A glutamate lying close to two histidines in a helix was the most distinctive residue of the site. It belonged to the target, an IrrE N-terminal-like domain-containing protein, and the binder was a nanobody (VHH).

Target sequence: MTEKEFSQNLGIDIEIFEDGLFPDEAFYIPALKTMFLSDAISDEKRVQVALHEIGHRNHAPDTYQLFREKCELEANRNMIHHLMKAELDIAEDATTFNYLVFMEKYNLKTIADEIMVKEEYLALLN

Starting nanobody: EVQLVESGGGVVQPGGSLRLSCAASGFPDNFYLMSWVRQAPGKGPEWVSYIIVVNDTIRYADSVKGRFTISRDNSKNTLYLQMNSLRPEDTALYYCAKPKGYSRPIDLELSSQGTLVTVSS

In silico complex, binder last:
Amino acid sequence: MTEKEFSQNLGIDIEIFEDGLFPDEAFYIPALKTMFLSDAISDEKRVQVALHEIGHRNHAPDTYQLFREKCELEANRNMIHHLMKAELDIAEDATTFNYLVFMEKYNLKTIADEIMVKEEYLALLN
Amino acid sequence: EVQLVESGGGVVQPGGSLRLSCAASGFPDNFYLMSWVRQAPGKGPEWVSYIIVVNDTIRYADSVKGRFTISRDNSKNTLYLQMNSLRPEDTALYYCAKPKGYSRPIDLELSSQGTLVTVSS
């Protein structure tokens, strides 16, 4: 998924800022429909980071404080869903999908990530 | 605690101009942008413009580019929105806004009252 596809599909603008200007390297402001990303994030990782952050769009601040781990897993599932959908949509044969290559490409390393990758693949395949 | 009070709304004909003001009750060094948000009757809130306070980076919604200008006066702790070439679709309750803090996601705190802008012939 490209930055243009992210913005068009989700109706969210990307604003790049000089690293160090804000405490966080990435954050989303729902009222502005704008994703703010530090210029320290490499161009190839911007969409991945943005998709993770947008996964928090429905997490209220008090919900995030109380259920941080759950909220982080939900944000990662949102990221995996959108990245995988984009790859499967352009694949000539979705059955040749290799989850290990996908996990390596997007630096997904945990057992929870692997489970979510496999689950999202099966759901998107039909 | 920073409180935001907006003013300057009114009734104008299409093509007219208005200048909105938003007075802040203090200068917290920990908020990093200010914004104008509007809400038309029967619709959800729509952002209009924002300014990143520390470096004066300015952005506008496509619907207002070239017609609206955001600015600020630090000596008066005041944010402005100059609205030119007004159209009936600009009719809305206008709020100024700031971040509530460094949360995830970042919620905006809107001013409590809003100032009504009505554009009609």
């Amino acid at each position: 998924m490209t930055e243009k596809e992210f913005s068009q599909n989700l109706g969210i603008d990307i604003e790049i800022f000089e690293d160090g200007l804000f405490p966080d390297e990435a954050f989303y402001i729902p009222a502005l429909k704008t994703m703010f990303l530090s210029d320290a994030i490499s161009d190839e990782k911007r969409v991945q980071v943005a998709l993770h952050e947008i996964g928090h769009r429905n997490h209220a601040p008090d919900t995030y404080q109380l259920f941080r781990e759950k909220c982080e897993l939900e944000a990662n599932r949102n990221m995996i869903h959108h990245l995988m959908k984009a790859e499967l949509d352009i694949a000539e044969d979705a059955t040749t999908f290799n989850y290990l290559v996908f996990m390596e490409k997007y630096n997904l390393k945990t057992i929870a990530d692997e489970i979510m990758v496999k689950e999202e693949y099966l759901a998107l395949l039909n | 605690e920073v409180q935001l009070v907006e003013s300057g709304g009114g009734v104008v004909q299409p093509g007219g101009s208005l200048r909105l003001s938003c007075a802040a009750s203090g200068f917290p060094d920990n908020f990093y942008l200010m914004s104008w948000v509007r809400q038309a009757p029967g619709k959800g809130p729509e952002w209009v413009s924002y300014i990143i306070v520390v470096n004066d980076t300015i952005r506008y919604a496509d619907s207002v580019k070239g017609r609206f200008t955001i600015s600020r006066d630090n000596s008066k702790n005041t944010l402005y929105l100059q609205m030119n070439s007004l159209r009936p679709e600009d009719t809305a309750l206008y709020y100024c806004a700031k971040p509530k803090g460094y949360s995830r996601p970042i919620d905006l705190e809107l001013s409590s009252q809003g100032t009504l802008v009505t554009v009609s012939s």

Every structure and binding outcome here was predicted by computation, and none was measured. Residues are numbered sequentially along each chain, without an antibody numbering scheme.

In the starting model, binder R104 formed salt bridges with that glutamate, target E53, and with target E72. Binder Y32, L33, W47, Y50, I52, V54, I106 and L108 covered a hydrophobic surface made of target L21, F22, F27, I29, A31, L32 and F36, while binder R59 paired with target E15. Each step was made from the incumbent, the best design so far, and compared with it.

In step 1, I52R with Y102L appeared to leave predicted affinity lower. Binder I52 had rested against target F22, and Y102 against target P23, but the variant could not be placed reliably. A charged side chain may have suited the hydrophobic surface poorly, though its effect could not be separated from the loss of the tyrosine ring. The start remained the incumbent.

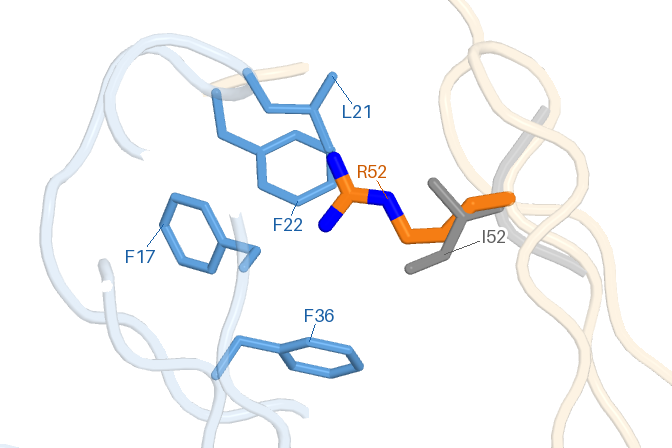
I52R overlaid on the earlier pose, with the old side chain in gray, the new one in orange, and target F17, L21, F22 and F36 in blue. These views use one predicted model apiece and draw its polar contacts as dashes; the description keeps to bonds found in a majority of the models.

The takeaway for step 2, Y50E with Y102K, was that predicted binding deteriorated sharply. The binder tyrosines had covered target L32 and F36 (Y50) and target P23 (Y102), and no dependable pose emerged without them. Both substitutions put charge where a ring had met nonpolar side chains, so either could have been responsible.

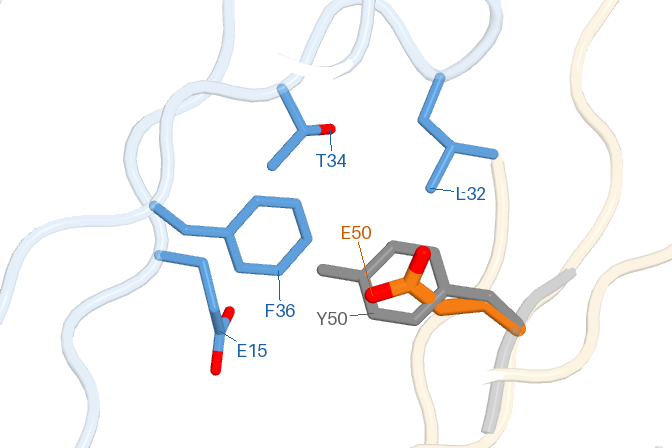
Y50E laid onto the earlier pose, with target E15, L32, T34 and F36.

As far as modelled binding went, I52F with R104I in step 3 was detrimental. Binder I52 had touched target F22, while R104 had paired with target E53 and E72 and lain against H56 and Y64. The new contacts were uncertain. Isoleucine cannot form salt bridges, a plausible cost, but the bulkier residue at position 52 may also have mattered.

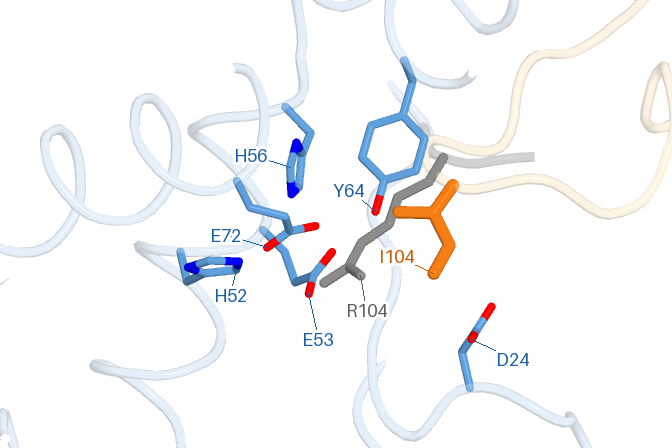
R104I among target D24, H52, E53, H56, Y64 and E72.

Step 4, R59W alone, seemed to leave computed affinity far lower. Binder R59 had made a salt bridge with target E15, and the variant found no convincing pose. A large neutral ring was presumably a poor replacement for a flexible, positive side chain facing a carboxylate.

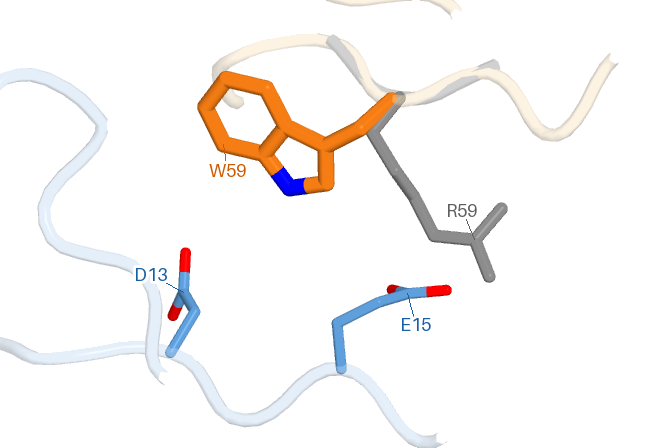
R59W superposed on the earlier pose, beside target D13 and E15.

For R104N in step 5, the takeaway was a steep deterioration in predicted binding, with no trustworthy pose. Asparagine is polar but short and uncharged, so it probably could neither replace the pairing with target E53 and E72 nor stretch along H56 and Y64. Made alone, this substitution pointed directly to the value of the binder's arginine.

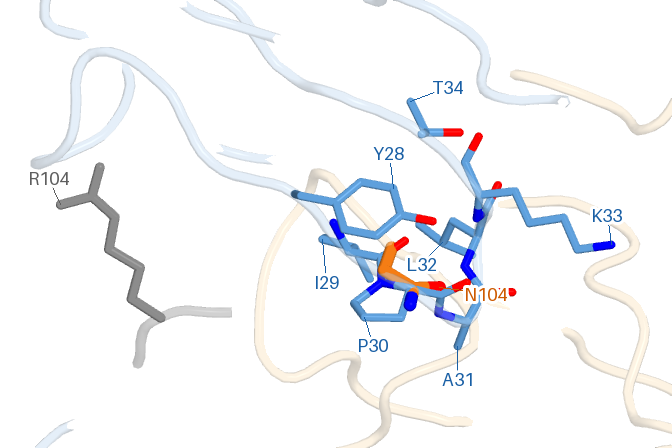
R104N laid onto the earlier pose, with target residues Y28 through T34.

Where predicted binding was concerned, L108I in step 6 was detrimental. Binder L108 had nestled against target I29, A31 and L32, whereas the variant's placement was unresolved. Isoleucine has the same size and a similar hydrophobicity but branches nearer the backbone, which suggested that shape mattered here.

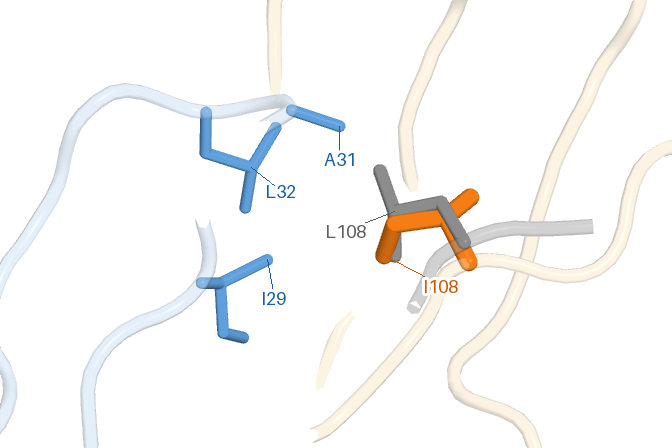
L108I beside target I29, A31 and L32.

In step 7, Y50V appeared to lower the expected affinity. The ring of binder Y50 had lain across target L32 and F36. Valine kept the position hydrophobic but was probably too short to cover them, although there was no reliable pose to confirm this.

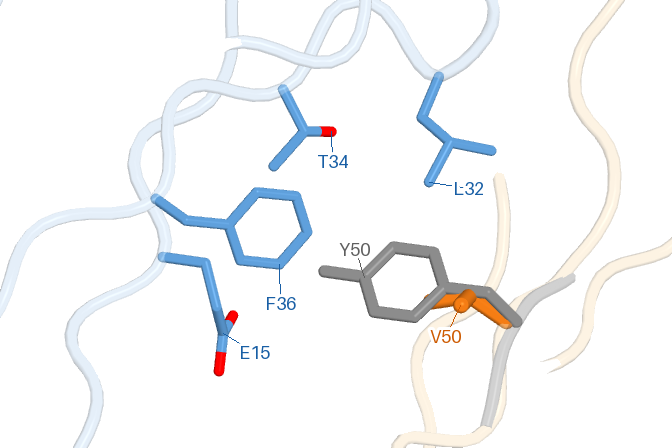
Y50V overlaid on the earlier pose, with target E15, L32, T34 and F36.

The takeaway from step 8, I52L with I106W, was that computed binding deteriorated. Binder I52 had met target F22, and I106 had sat against target F27 and I29 while its backbone hydrogen-bonded to that of target Y28. Both replacements were hydrophobic, and with the variant's pose unsettled, the contacts did not explain the loss.

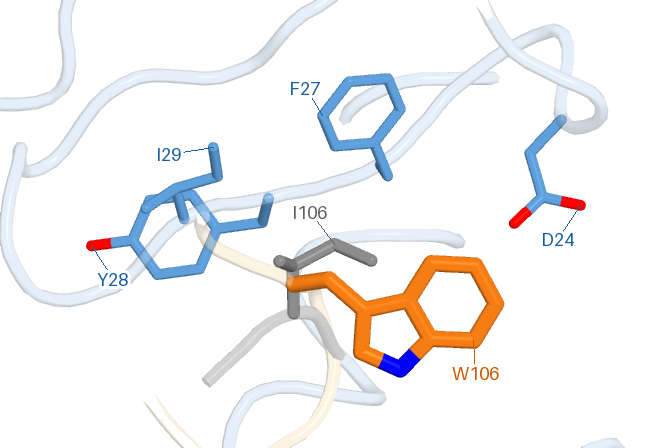
I106W near target D24, F27, Y28 and I29.

As for modelled binding, Y32F with S35R in step 9 was strongly detrimental. Binder Y32 had leaned on target F22 and F27, while S35 had only grazed target L32. The variant had no clear placement. A long, charged residue in a serine's space looked more disruptive than the loss of a hydroxyl, but neither was tested alone.

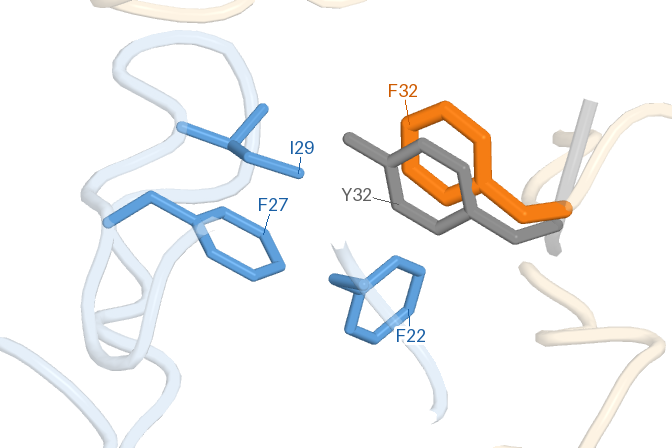
Y32F with target F22, F27 and I29.

Step 10, D29V with R104I, seemed to leave predicted affinity much lower. Binder D29 had made no lasting contact with the target, so losing the salt bridges from R104 to target E53 and E72 was the readier explanation. No firm pose was obtained, and an indirect effect of D29V on its loop remained possible.

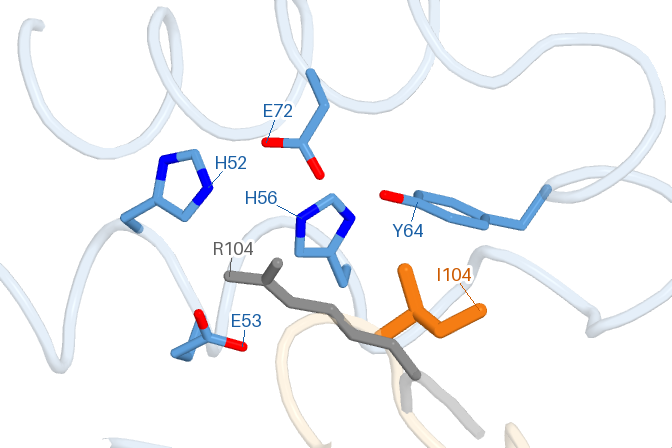
R104I with target H52, E53, H56, Y64 and E72.

For I52L with R104M in step 11, the upshot was that modelled binding deteriorated, and the pose was again uncertain. Methionine keeps much of arginine's reach but offers no charge to target E53 and E72. That fitted a need for positive charge, though the leucine facing target F22 could have shared the blame.

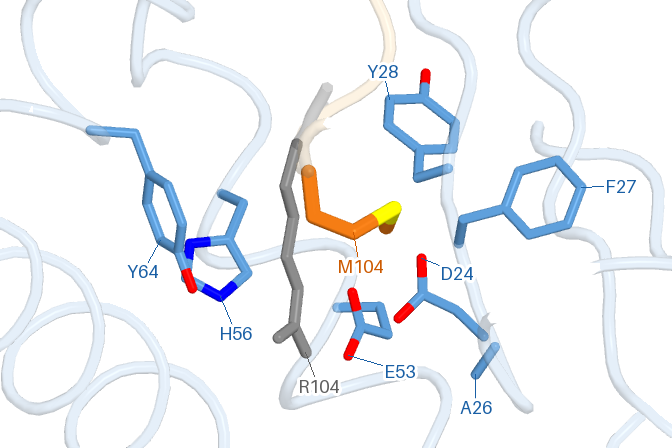
R104M among target D24, A26, F27, Y28, E53, H56 and Y64.

In terms of predicted binding, Y50W in step 12 was highly detrimental. The contacts of binder Y50 with target L32 and F36 gave way to no dependable arrangement. Since the smaller valine had also lost ground, this position seemed to favor tyrosine's particular size and shape over hydrophobicity alone. The start was still the incumbent.

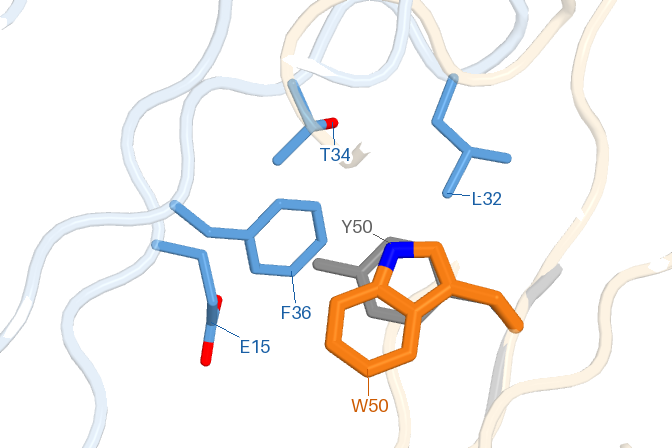
Y50W superposed on the earlier pose, with target E15, L32, T34 and F36.

In step 13, T57R appeared to leave predicted affinity higher. Binder T57 had only brushed target E15, whereas the arginine lay along it and formed a salt bridge, joining binder R59 at the same glutamate. The added reach and charge apparently outweighed the contacts lost elsewhere: binder Y32 with target F27, I52 with target F22, and D107 with target P61. T57R was carried forward in the new incumbent.

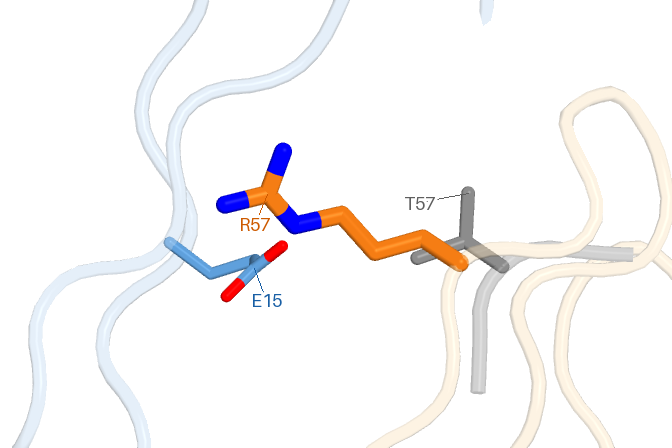
T57R beside target E15.

The takeaway for step 14, S103G with I106W, was that computed binding improved. Binder position 103 gave up a marginal contact with target P61. W106 kept the isoleucine's contacts with target F27 and I29 and its backbone hydrogen bond with Y28, then reached further to F22 and P23 and hydrogen-bonded to D24. Elsewhere, binder I52 regained target F22, binder R57 hydrogen-bonded to the backbone of target I16, and binder L33 shifted from target L32 and F36 to I29.

A broad ring with a hydrogen-bond donor plausibly suited this nonpolar patch with an acidic edge. Still, I106W had been part of a losing pair in step 8, so the difference could have come from retaining I52, from the glycine or from T57R. Both substitutions entered the incumbent.

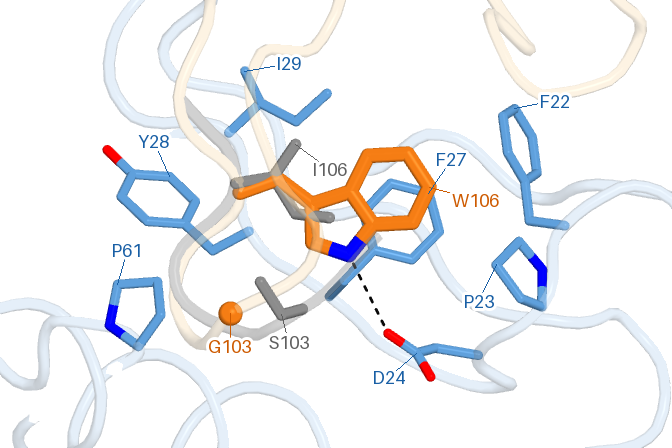
I106W and S103G with target F22, P23, D24, F27, Y28, I29 and P61.

As far as predicted binding went, G103A with P105I in step 15 was beneficial. Binder P105 had contacted target P30, H56, R57 and H59. The isoleucine kept H56 and H59 and exchanged the others for A60, P61 and Y64, while binder A103 lightly touched target Y64 and Q65. Binder R104 gained a hydrogen bond to the backbone of target A26 but left H56, binder L33 moved from target I29 back to L32, and binder R57 lost its bond to target I16.

The branched side chain may have fitted the surface around target P61 and Y64 better, and removing proline may have let the binder loop adjust. This step alone could not divide the credit, and both substitutions were kept.

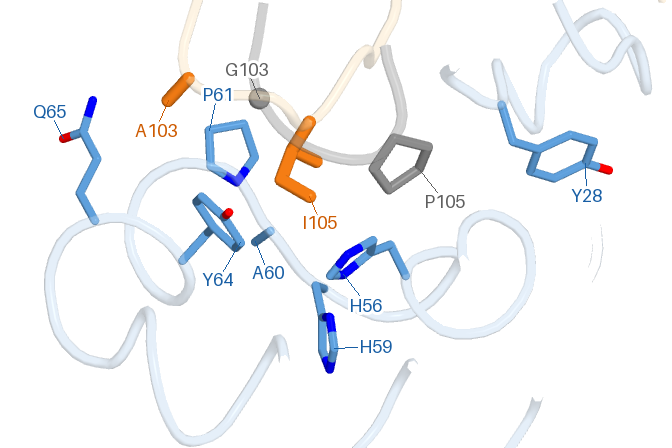
P105I and G103A with target Y28, H56, H59, A60, P61, Y64 and Q65.

Step 16, I105P, seemed to leave modelled affinity far lower. The proline met target F27 in place of H56, H59, A60, P61 and Y64, and neighboring binder R104 lost its hold on target Y64 and the A26 backbone. Because A103 stayed, this did not recreate the step 14 design. It showed that isoleucine was strongly preferred alongside that alanine, perhaps because a loop with proline and without the glycine was too stiff to settle. The incumbent stood.

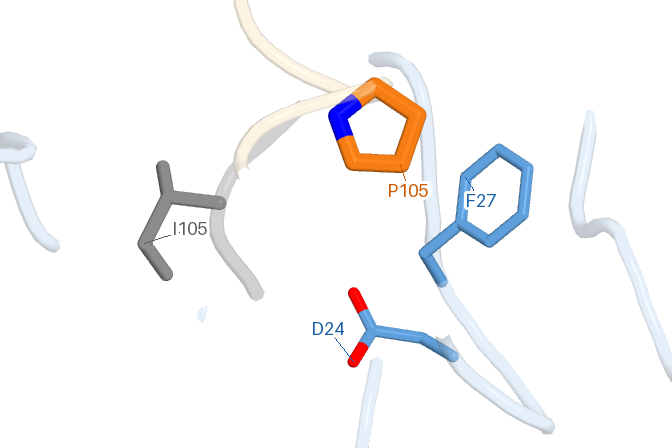
I105P with the old binder laid onto the new pose, near target D24 and F27.

The best design overall was the one from step 15, which differed from the start by T57R, S103A, P105I and I106W. Its predicted binding was far better than the start's, and its interface was modelled with moderate confidence.

Final nanobody: EVQLVESGGGVVQPGGSLRLSCAASGFPDNFYLMSWVRQAPGKGPEWVSYIIVVNDRIRYADSVKGRFTISRDNSKNTLYLQMNSLRPEDTALYYCAKPKGYARIWDLELSSQGTLVTVSS

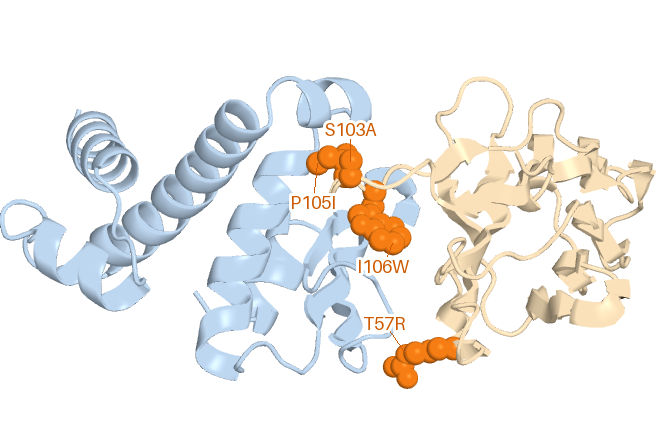
The whole final complex, with the target in pale blue, the binder in pale orange and the side chains that differ from the start as orange spheres.

Taken together, the predictions favored well-fitted hydrophobic side chains supported by arginines at the target's glutamates. Binder R57 and R59 served target E15, and binder R104 paired with target E53, although its starting bridge to E72 was absent from the final model. Among the binder's hydrophobic positions, the models preferred tyrosine at 50 over target L32 and F36, leucine at 108 against target I29, A31 and L32, and isoleucine at 105 between target H56 and Y64. Tryptophan at 106, spanning target F22, P23, F27 and I29, and isoleucine at 52, beside target F22, were supported only by paired substitutions.

The predictions argued against replacing binder R59 or R104 with neutral residues, resizing Y50, moving the branch of L108, or combining proline at 105 with alanine at 103. Variants that put charge against the target's hydrophobic surface also fared worse, though each carried a second substitution.